# Fitting a minibinder to an IrrE N-terminal-like domain

A tryptophan on a loop is the landmark of this site on the target, an IrrE N-terminal-like domain-containing protein. The site also takes in a stretch of helix and strands bearing both hydrophobic and charged side chains.

Target sequence: MNLYELYDFAVDQGIDVDWYTMPFAKSFSIFIPSLDRRAIALDPWKFETVADEFTTLGHEVGHCMTYSFYNRWAACDVKKKHENRADKWEIEQFLPLDALEAAAHEGCTEVWDLAERFGVTEDLVRKAICWYKHGNLAVDQYL

Starting minibinder, 79 residues: SNEKIEDTEEGVLEVIEEIKELSKYKTPDEISSVLVDRVSKELLKMILKYLKENDLDEDEKYIVKAVVIILKVKIKEQQ

This is the structural model for those sequences.
Amino acid sequence: MNLYELYDFAVDQGIDVDWYTMPFAKSFSIFIPSLDRRAIALDPWKFETVADEFTTLGHEVGHCMTYSFYNRWAACDVKKKHENRADKWEIEQFLPLDALEAAAHEGCTEVWDLAERFGVTEDLVRKAICWYKHGNLAVDQYL
Amino acid sequence: SNEKIEDTEEGVLEVIEEIKELSKYKTPDEISSVLVDRVSKELLKMILKYLKENDLDEDEKYIVKAVVIILKVKIKEQQ
């Protein structure tokens, strides 16, 4: 799946996706109860690469597909649980274990090489490896 | 009131202050319903620029940003 196909997927799911100039964040997702509408805001000026845009959009689509929405005042454990749920969805869609194993059999085992092959950020690849190896997303715990 | 807010710096501050006051007892979605017929897409863009360039409280920035995003979706729905 490429960036265009990911935007198209979000629209096909009934998610409102649009571009904004936003303070301090490059992306934001929200649920609008009065419209029964999921919405994603992206700041295109904050993306350095296509992989960064793809990974960021995939994360917000993950929030929308799992209904993992929370507000600023949610407890830290609630925020972390929702963030992890969105990240797990993105990992399973774009870095499935069988695809990572196939890449490894072809000699593609380094994080930078996997990120290039799958068109995602290195951080997402690290999260995926941590998820499949340890069953959590606590990447810093294993660095 | 159904009176349009002008696309000026004064209009930006008026909307921000109204959002701040309403946020004491309304959700961003409810606030957006109060404002949707009174603001333009251009005013919303100006509000987001104001938030980027000015030092507002982080809770206030979050609420205003959420309301603006919802407003843009609702205005688009009306077209």

Each variant is made from the template, meaning the best design so far, and is compared with it. All structures and binding outcomes are computed estimates, untested by experiment.

## 1. p.Ile70Trp

What happens when tryptophan replaces Ile70 in the binder's fourth helix?

Prediction: Predicted affinity falls sharply. Binder Ile70 rests against target Ile30 and Ile32, whereas the variant cannot be placed reliably. The bulky ring probably does not fit this hydrophobic strand surface. Ile70 stays.

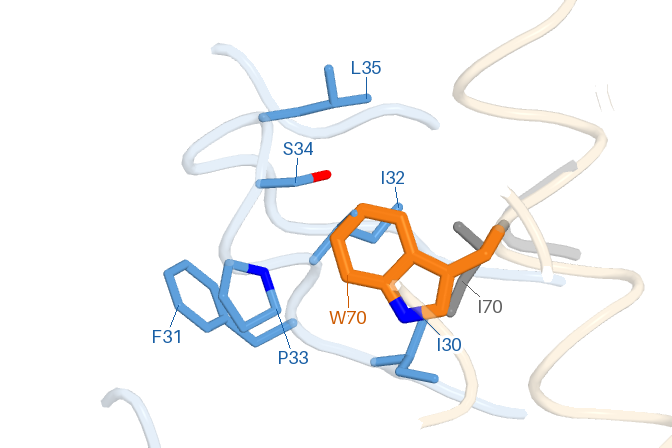
The p.Ile70Trp variant laid onto the earlier pose, with the old side chain gray, the new one orange, and target residues including Ile30 and Ile32 blue. In every panel, a dashed line is a polar contact in that particular model; the discussion ignores those that don't recur across predictions.

## 2. p.Tyr62Arg

How does arginine fare in place of binder Tyr62, early in helix 4?

Prediction: It is predicted to weaken binding greatly. Tyrosine lies against target Phe28, Asn71, Arg72 and Trp73, while arginine meets only target Phe24. Binder Asp59 and Ile63 also lose their hold on the tryptophan's loop. The aromatic ring appears to organize this region, and it is retained.

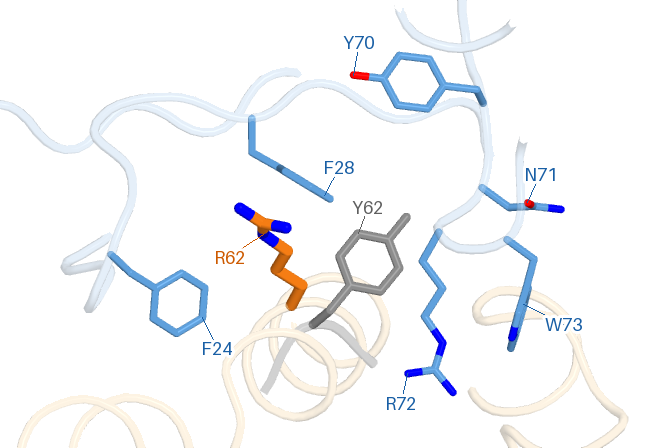
Binder p.Tyr62Arg with target Phe24, Phe28, Asn71, Arg72 and Trp73.

## 3. p.Lys61Asp

What does reversing the charge at binder position 61 in helix 4 do?

Prediction: The variant is inferior by the score. Lysine leans on target Phe24, but the shorter aspartate only grazes it and neighboring Ala25. The binder shifts, forming new contacts while its Asp59 leaves target Arg72 and Trp73 and its Tyr62 leaves target Phe28. Lysine's long carbon chain may help set the pose, and it stays.

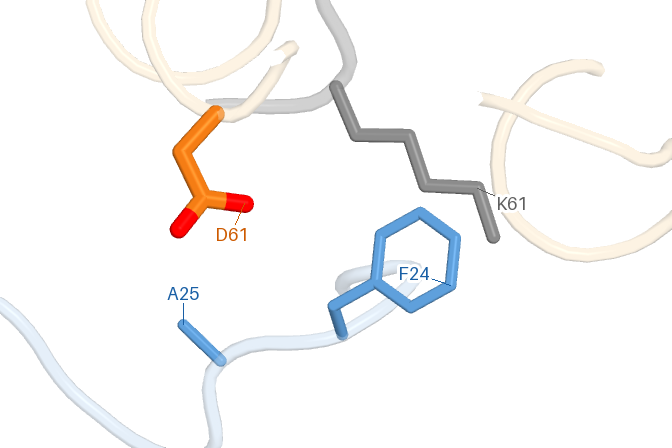
Binder p.Lys61Asp near target Phe24 and Ala25, with the old binder laid onto the new pose.

## 4. p.Lys72Trp

How does tryptophan compare with binder Lys72, farther along helix 4?

Prediction: Predicted affinity holds about level. Lysine forms a salt bridge with target Asp18 and lies against target Tyr20. Tryptophan covers both without the charge pairing, and binder Lys76 settles against that aspartate. Added packing may offset the lost bridge. The template is unchanged.

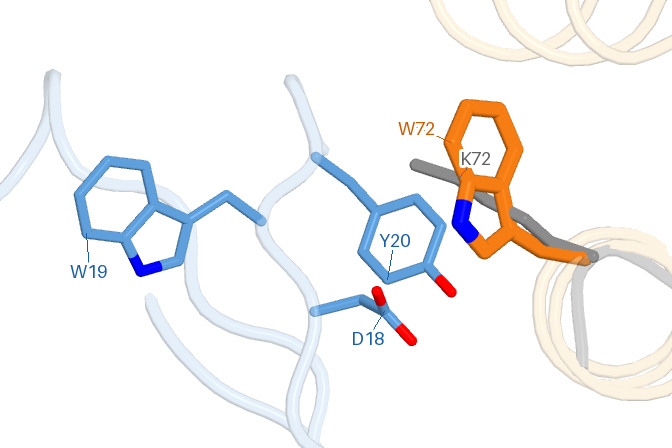
Binder p.Lys72Trp beside target Asp18 and Tyr20.

## 5. p.Lys52Ser and p.Ala66Thr

What follows from pairing serine at binder position 52 in helix 3 with threonine at 66 in helix 4?

Prediction: Together they are predicted to strengthen binding. Lys52 only brushes target Thr21 and Pro23, whereas the small serine sits against the proline. Thr66, like alanine, hardly reaches target Phe28. Binder Ile69 gains target Ile30, and binder Lys65 trades target Met22 for Phe24. The helices may seat more closely, though neither mutation can be credited alone. Both enter the template.

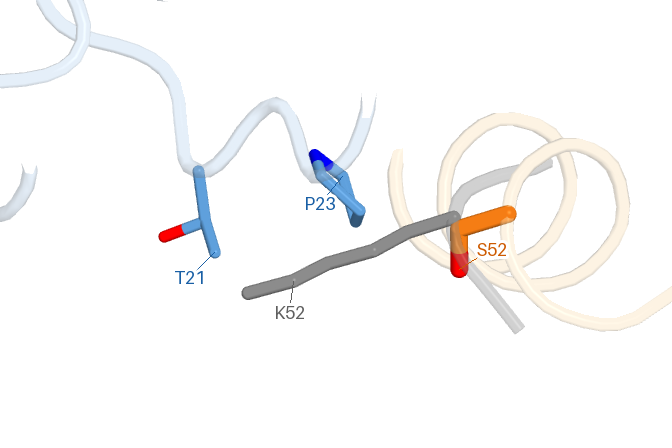
Binder p.Lys52Ser beside target Thr21 and Pro23.

## 6. p.Lys72Arg and p.Lys76Arg

What if these two lysines in binder helix 4 become arginines?

Prediction: The score is essentially unchanged. In the current template, binder Lys72 contacts target Tyr20 and binder Lys76 pairs with target Asp16. The arginines preserve these contacts, and each adds a salt bridge to target Asp18. Such bridges may earn little because water competes for the charges. The lysines remain.

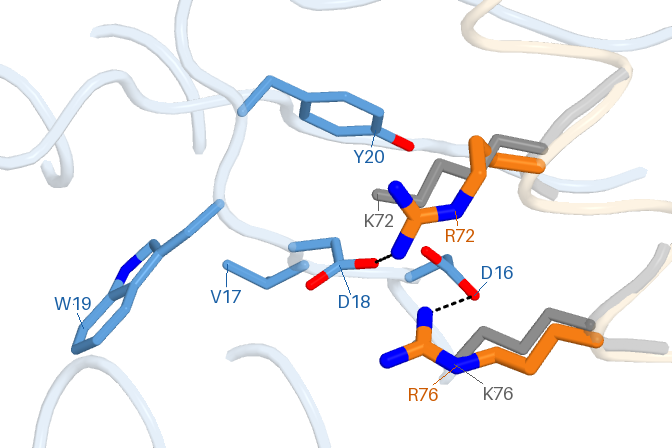
Binder p.Lys72Arg and p.Lys76Arg with target Asp16, Asp18 and Tyr20.

## 7. p.Asp29Asn

What is the effect of turning Asp29, in binder helix 2, into its neutral amide?

Prediction: This is predicted to diminish binding severely. Aspartate nestles against target Pro33 and Ser34, hydrogen bonding to the serine's backbone and side chain. With asparagine, no dependable binding arrangement emerges. Since the shapes are similar, the carboxylate's strength as a hydrogen bond acceptor probably matters. Asp29 stays.

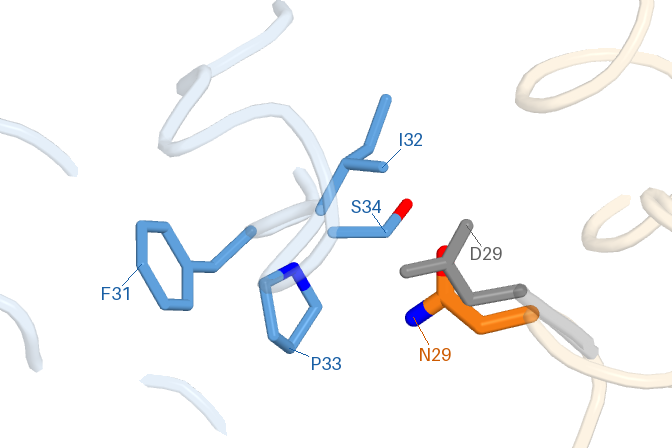
Binder p.Asp29Asn near target Pro33 and Ser34.

## 8. p.Asp29Val

How does valine do at the same binder position?

Prediction: Predicted affinity falls steeply. The branched hydrocarbon cannot reproduce aspartate's hydrogen bonds to target Ser34, and the binder's placement becomes uncertain. A nonpolar surface beside target Pro33 seems to be no substitute, and the template stands.

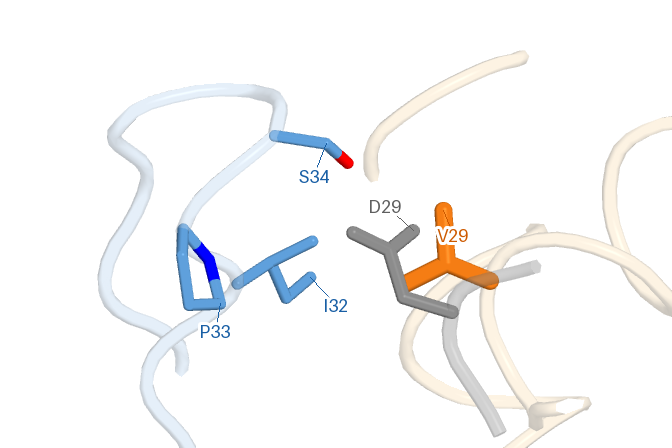
Binder p.Asp29Val near target Ile32, Pro33 and Ser34.

## 9. p.Lys65Met

What does methionine do in place of Lys65, midway along binder helix 4?

Prediction: It is predicted to boost binding. Lysine touches target Phe24 and Phe28, while methionine lies among target Tyr20, Met22 and Phe24. An uncharged chain plausibly suits this oily patch better. Among other adjustments, binder Tyr62 gains a hydrogen bond to the backbone of target Arg72, and binder Ser52 leaves target Pro23. Met65 joins the template.

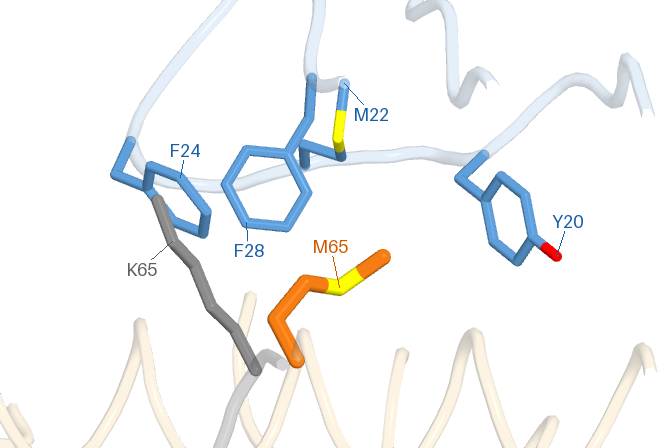
Binder p.Lys65Met among target Tyr20, Met22, Phe24 and Phe28.

## 10. p.Asp59Tyr

What happens when tyrosine replaces Asp59 near the start of binder helix 4?

Prediction: Little changes in predicted affinity. Aspartate forms a salt bridge with target Arg72 and touches target Trp73, and tyrosine keeps only the tryptophan contact. Binder Tyr62 and Ile63 also give up contacts with that loop. The larger ring may compensate, though the contacts do not establish this. Asp59 is kept.

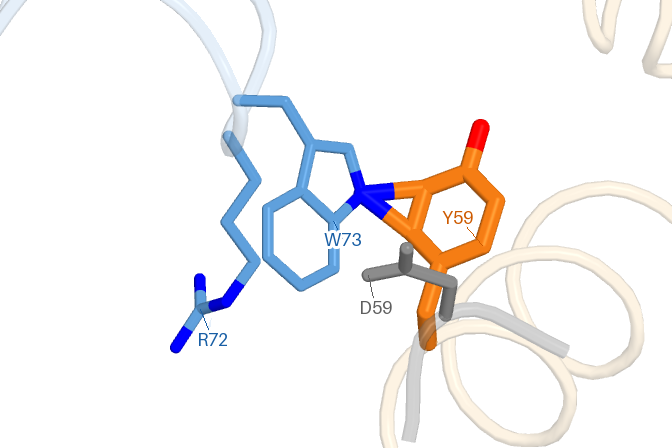
Binder p.Asp59Tyr beside target Arg72 and Trp73.

## 11. p.Lys72Asn and p.Lys76Tyr

How does the binder respond when these helix 4 lysines become asparagine and tyrosine?

Prediction: The variant roughly ties with the template by the score. Binder Asn72 gives up lysine's salt bridge to target Asp18 but hydrogen bonds to target Tyr20 while still resting on it. Binder Tyr76 finds no lasting partner, where lysine paired with target Asp16 and Asp18. Gains and losses may cancel, and the pair is not adopted.

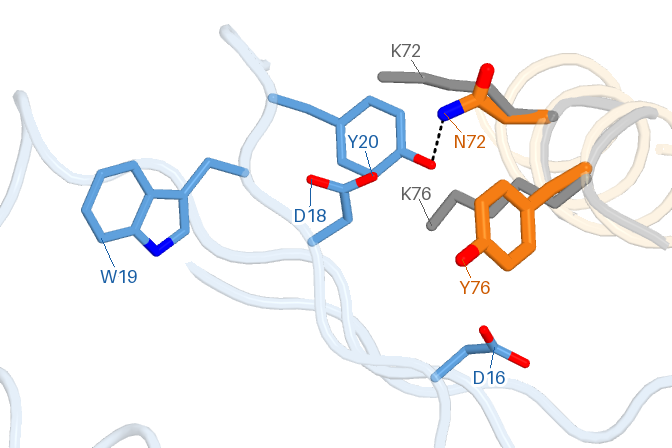
Binder p.Lys72Asn and p.Lys76Tyr with target Asp16, Asp18 and Tyr20.

## 12. p.Asp29Ser

What does a small, polar serine do at binder position 29 in helix 2?

Prediction: The variant is far inferior by the score. Serine merely skims target Ser34, to which aspartate hydrogen bonds, and binder Lys74 loses its own bond to that residue. Taken with asparagine and valine, this suggests that both the reach and the charge of aspartate count. It remains in place.

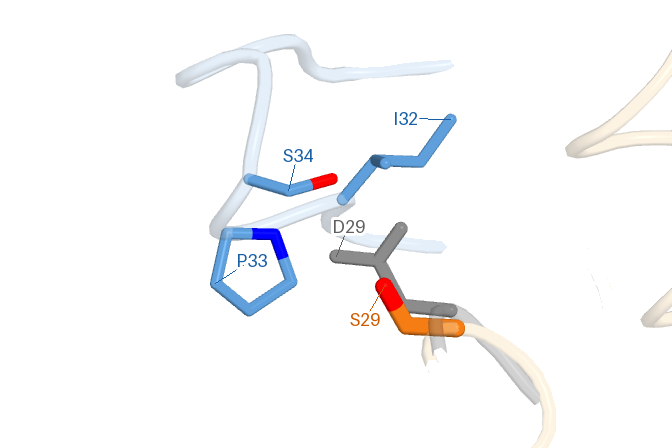
Binder p.Asp29Ser near target Pro33 and Ser34.

## 13. p.Lys72Asn

How does asparagine at binder position 72 fare on its own?

Prediction: Predicted affinity rises. The salt bridge to target Asp18 gives way to hydrogen bonds with target Asp18 and Tyr20, and packing against the tyrosine persists. The compact amide seems to fit these strand residues well. Comparison with variant 11 implies that p.Lys76Tyr cancels this benefit, perhaps by removing salt bridges. Asn72 is carried forward.

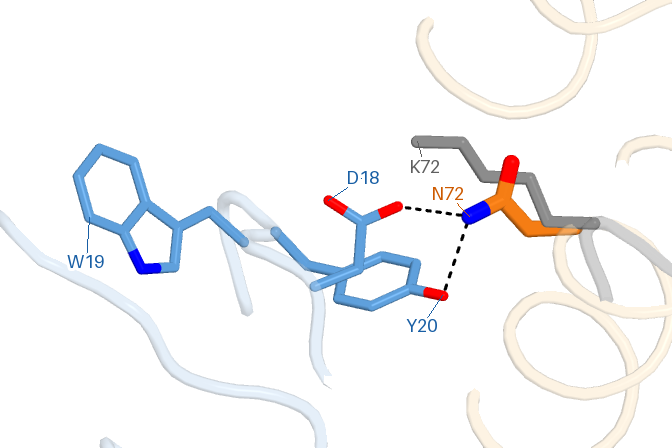
Binder p.Lys72Asn beside target Asp18 and Tyr20.

## 14. p.Val73Trp

What if Val73 in binder helix 4 becomes tryptophan?

Prediction: The mutation is predicted to weaken binding substantially. Valine sits against target Asp16 and Ile32. The new ring spreads over target Ile30, Ile32, Ala39 and Ile40 and hydrogen bonds to target Asp18. However, binder Tyr62 loses contacts with target Phe28, Asn71 and the Arg72 backbone. Bulk here may lever the helix's other end out of position. Val73 stays.

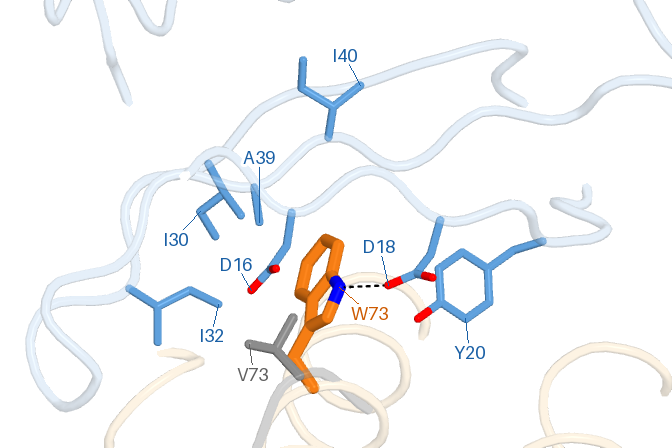
Binder p.Val73Trp with target Asp16, Asp18, Ile30, Ile32, Ala39 and Ile40.

## 15. p.Val73Arg and p.Lys76His

What comes of placing arginine at 73 and histidine at 76 in the same binder helix?

Prediction: The pair is predicted to diminish binding. Arginine keeps valine's partners, reaches target Leu35 and forms salt bridges with target Asp16 and Asp18, but it approaches the positive target Arg37. Histidine loses lysine's bridges to those aspartates, and binder Asn72 loses its bond to target Asp18. Either mutation could be responsible, and neither is kept.

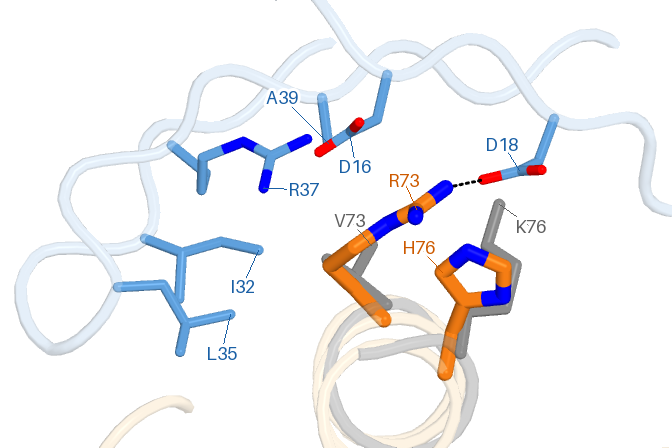
Binder p.Val73Arg and p.Lys76His with target Asp16, Asp18, Ile32, Leu35 and Arg37.

## 16. p.Asn72Trp and p.Glu77Asp

How do tryptophan at 72 and aspartate at 77 work together late in binder helix 4?

Prediction: Predicted binding is about the same. Tryptophan lies against target Asp18 and Tyr20 without asparagine's hydrogen bonds, and aspartate preserves glutamate's salt bridge to target Arg37. Broader packing or the shorter acid might make up for the missing bonds, but their effects cannot be separated. The template keeps Asn72 and Glu77.

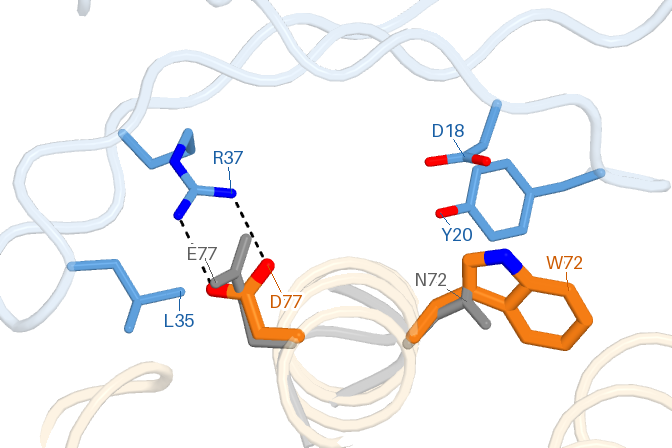
Binder p.Asn72Trp and p.Glu77Asp with target Asp18, Tyr20 and Arg37.

## 17. p.Ile69Val

What does trimming binder Ile69 to valine do in helix 4?

Prediction: The score hardly moves. Valine retains target Tyr20, Phe28 and Ile30 but no longer reaches target Ala41, while binder Tyr62 slips from target Phe28 and Asn71. The remaining hydrophobic contact appears sufficient. Ile69 stays in the template.

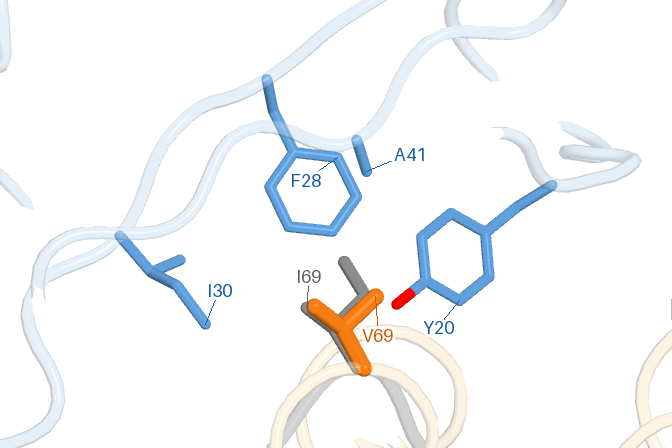
Binder p.Ile69Val among target Tyr20, Phe28, Ile30 and Ala41.

## 18. p.Met65Leu

How does leucine compare with Met65 in binder helix 4?

Prediction: The two are comparable in predicted affinity. In this template, methionine touches target Tyr20 and Met22, whereas leucine touches target Met22 and Phe24. The patch seems to accept either nonpolar chain. Met65 is retained.

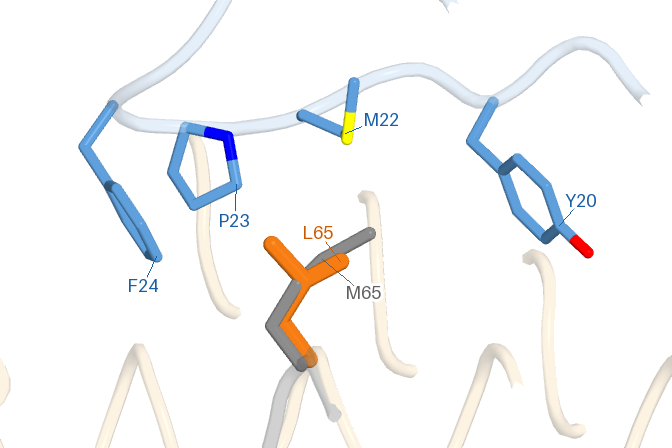
Binder p.Met65Leu with target Tyr20, Met22 and Phe24.

## The best design and what the target favors

The best design comes from variant 13 and is far superior to the start by the score. It carries p.Lys52Ser, p.Lys65Met, p.Ala66Thr and p.Lys72Asn, and its interface is modelled with confidence.

Final sequence: SNEKIEDTEEGVLEVIEEIKELSKYKTPDEISSVLVDRVSKELLKMILKYLSENDLDEDEKYIVMTVVIILNVKIKEQQ

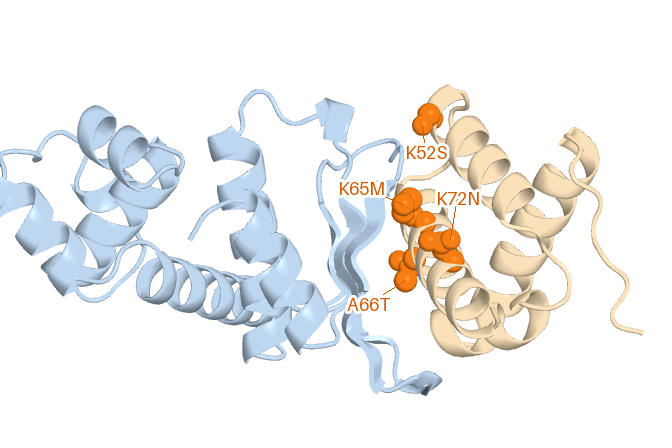
The whole final complex, with the target pale blue, the binder pale orange and side chains that differ from the start as orange spheres.

The predictions favor a binder that lays hydrophobic side chains across the target's strands and secures them with two anchors. One is binder Asp29, hydrogen bonded to target Ser34, where asparagine, valine and serine all carry a heavy predicted cost. The other is binder Tyr62, an aromatic ring against target Phe28 and the loop bearing Trp73.

Along the binder's fourth helix, the predictions favor moderately sized nonpolar residues: methionine or leucine at 65, isoleucine or valine at 69, isoleucine at 70 and valine at 73. They also favor binder Asn72 facing target Asp18 and Tyr20, a positive side chain at binder position 76 near the target's aspartates, and binder Ser52 and Thr66 as a pair. Binder positions 59 and 72 tolerate some variety.

The changes to avoid in the binder, by these predictions, are tryptophan at 70 or 73, arginine at 62, aspartate at 61, and Arg73 combined with His76. Extra local contacts seem to offer little when they come at the expense of an anchor.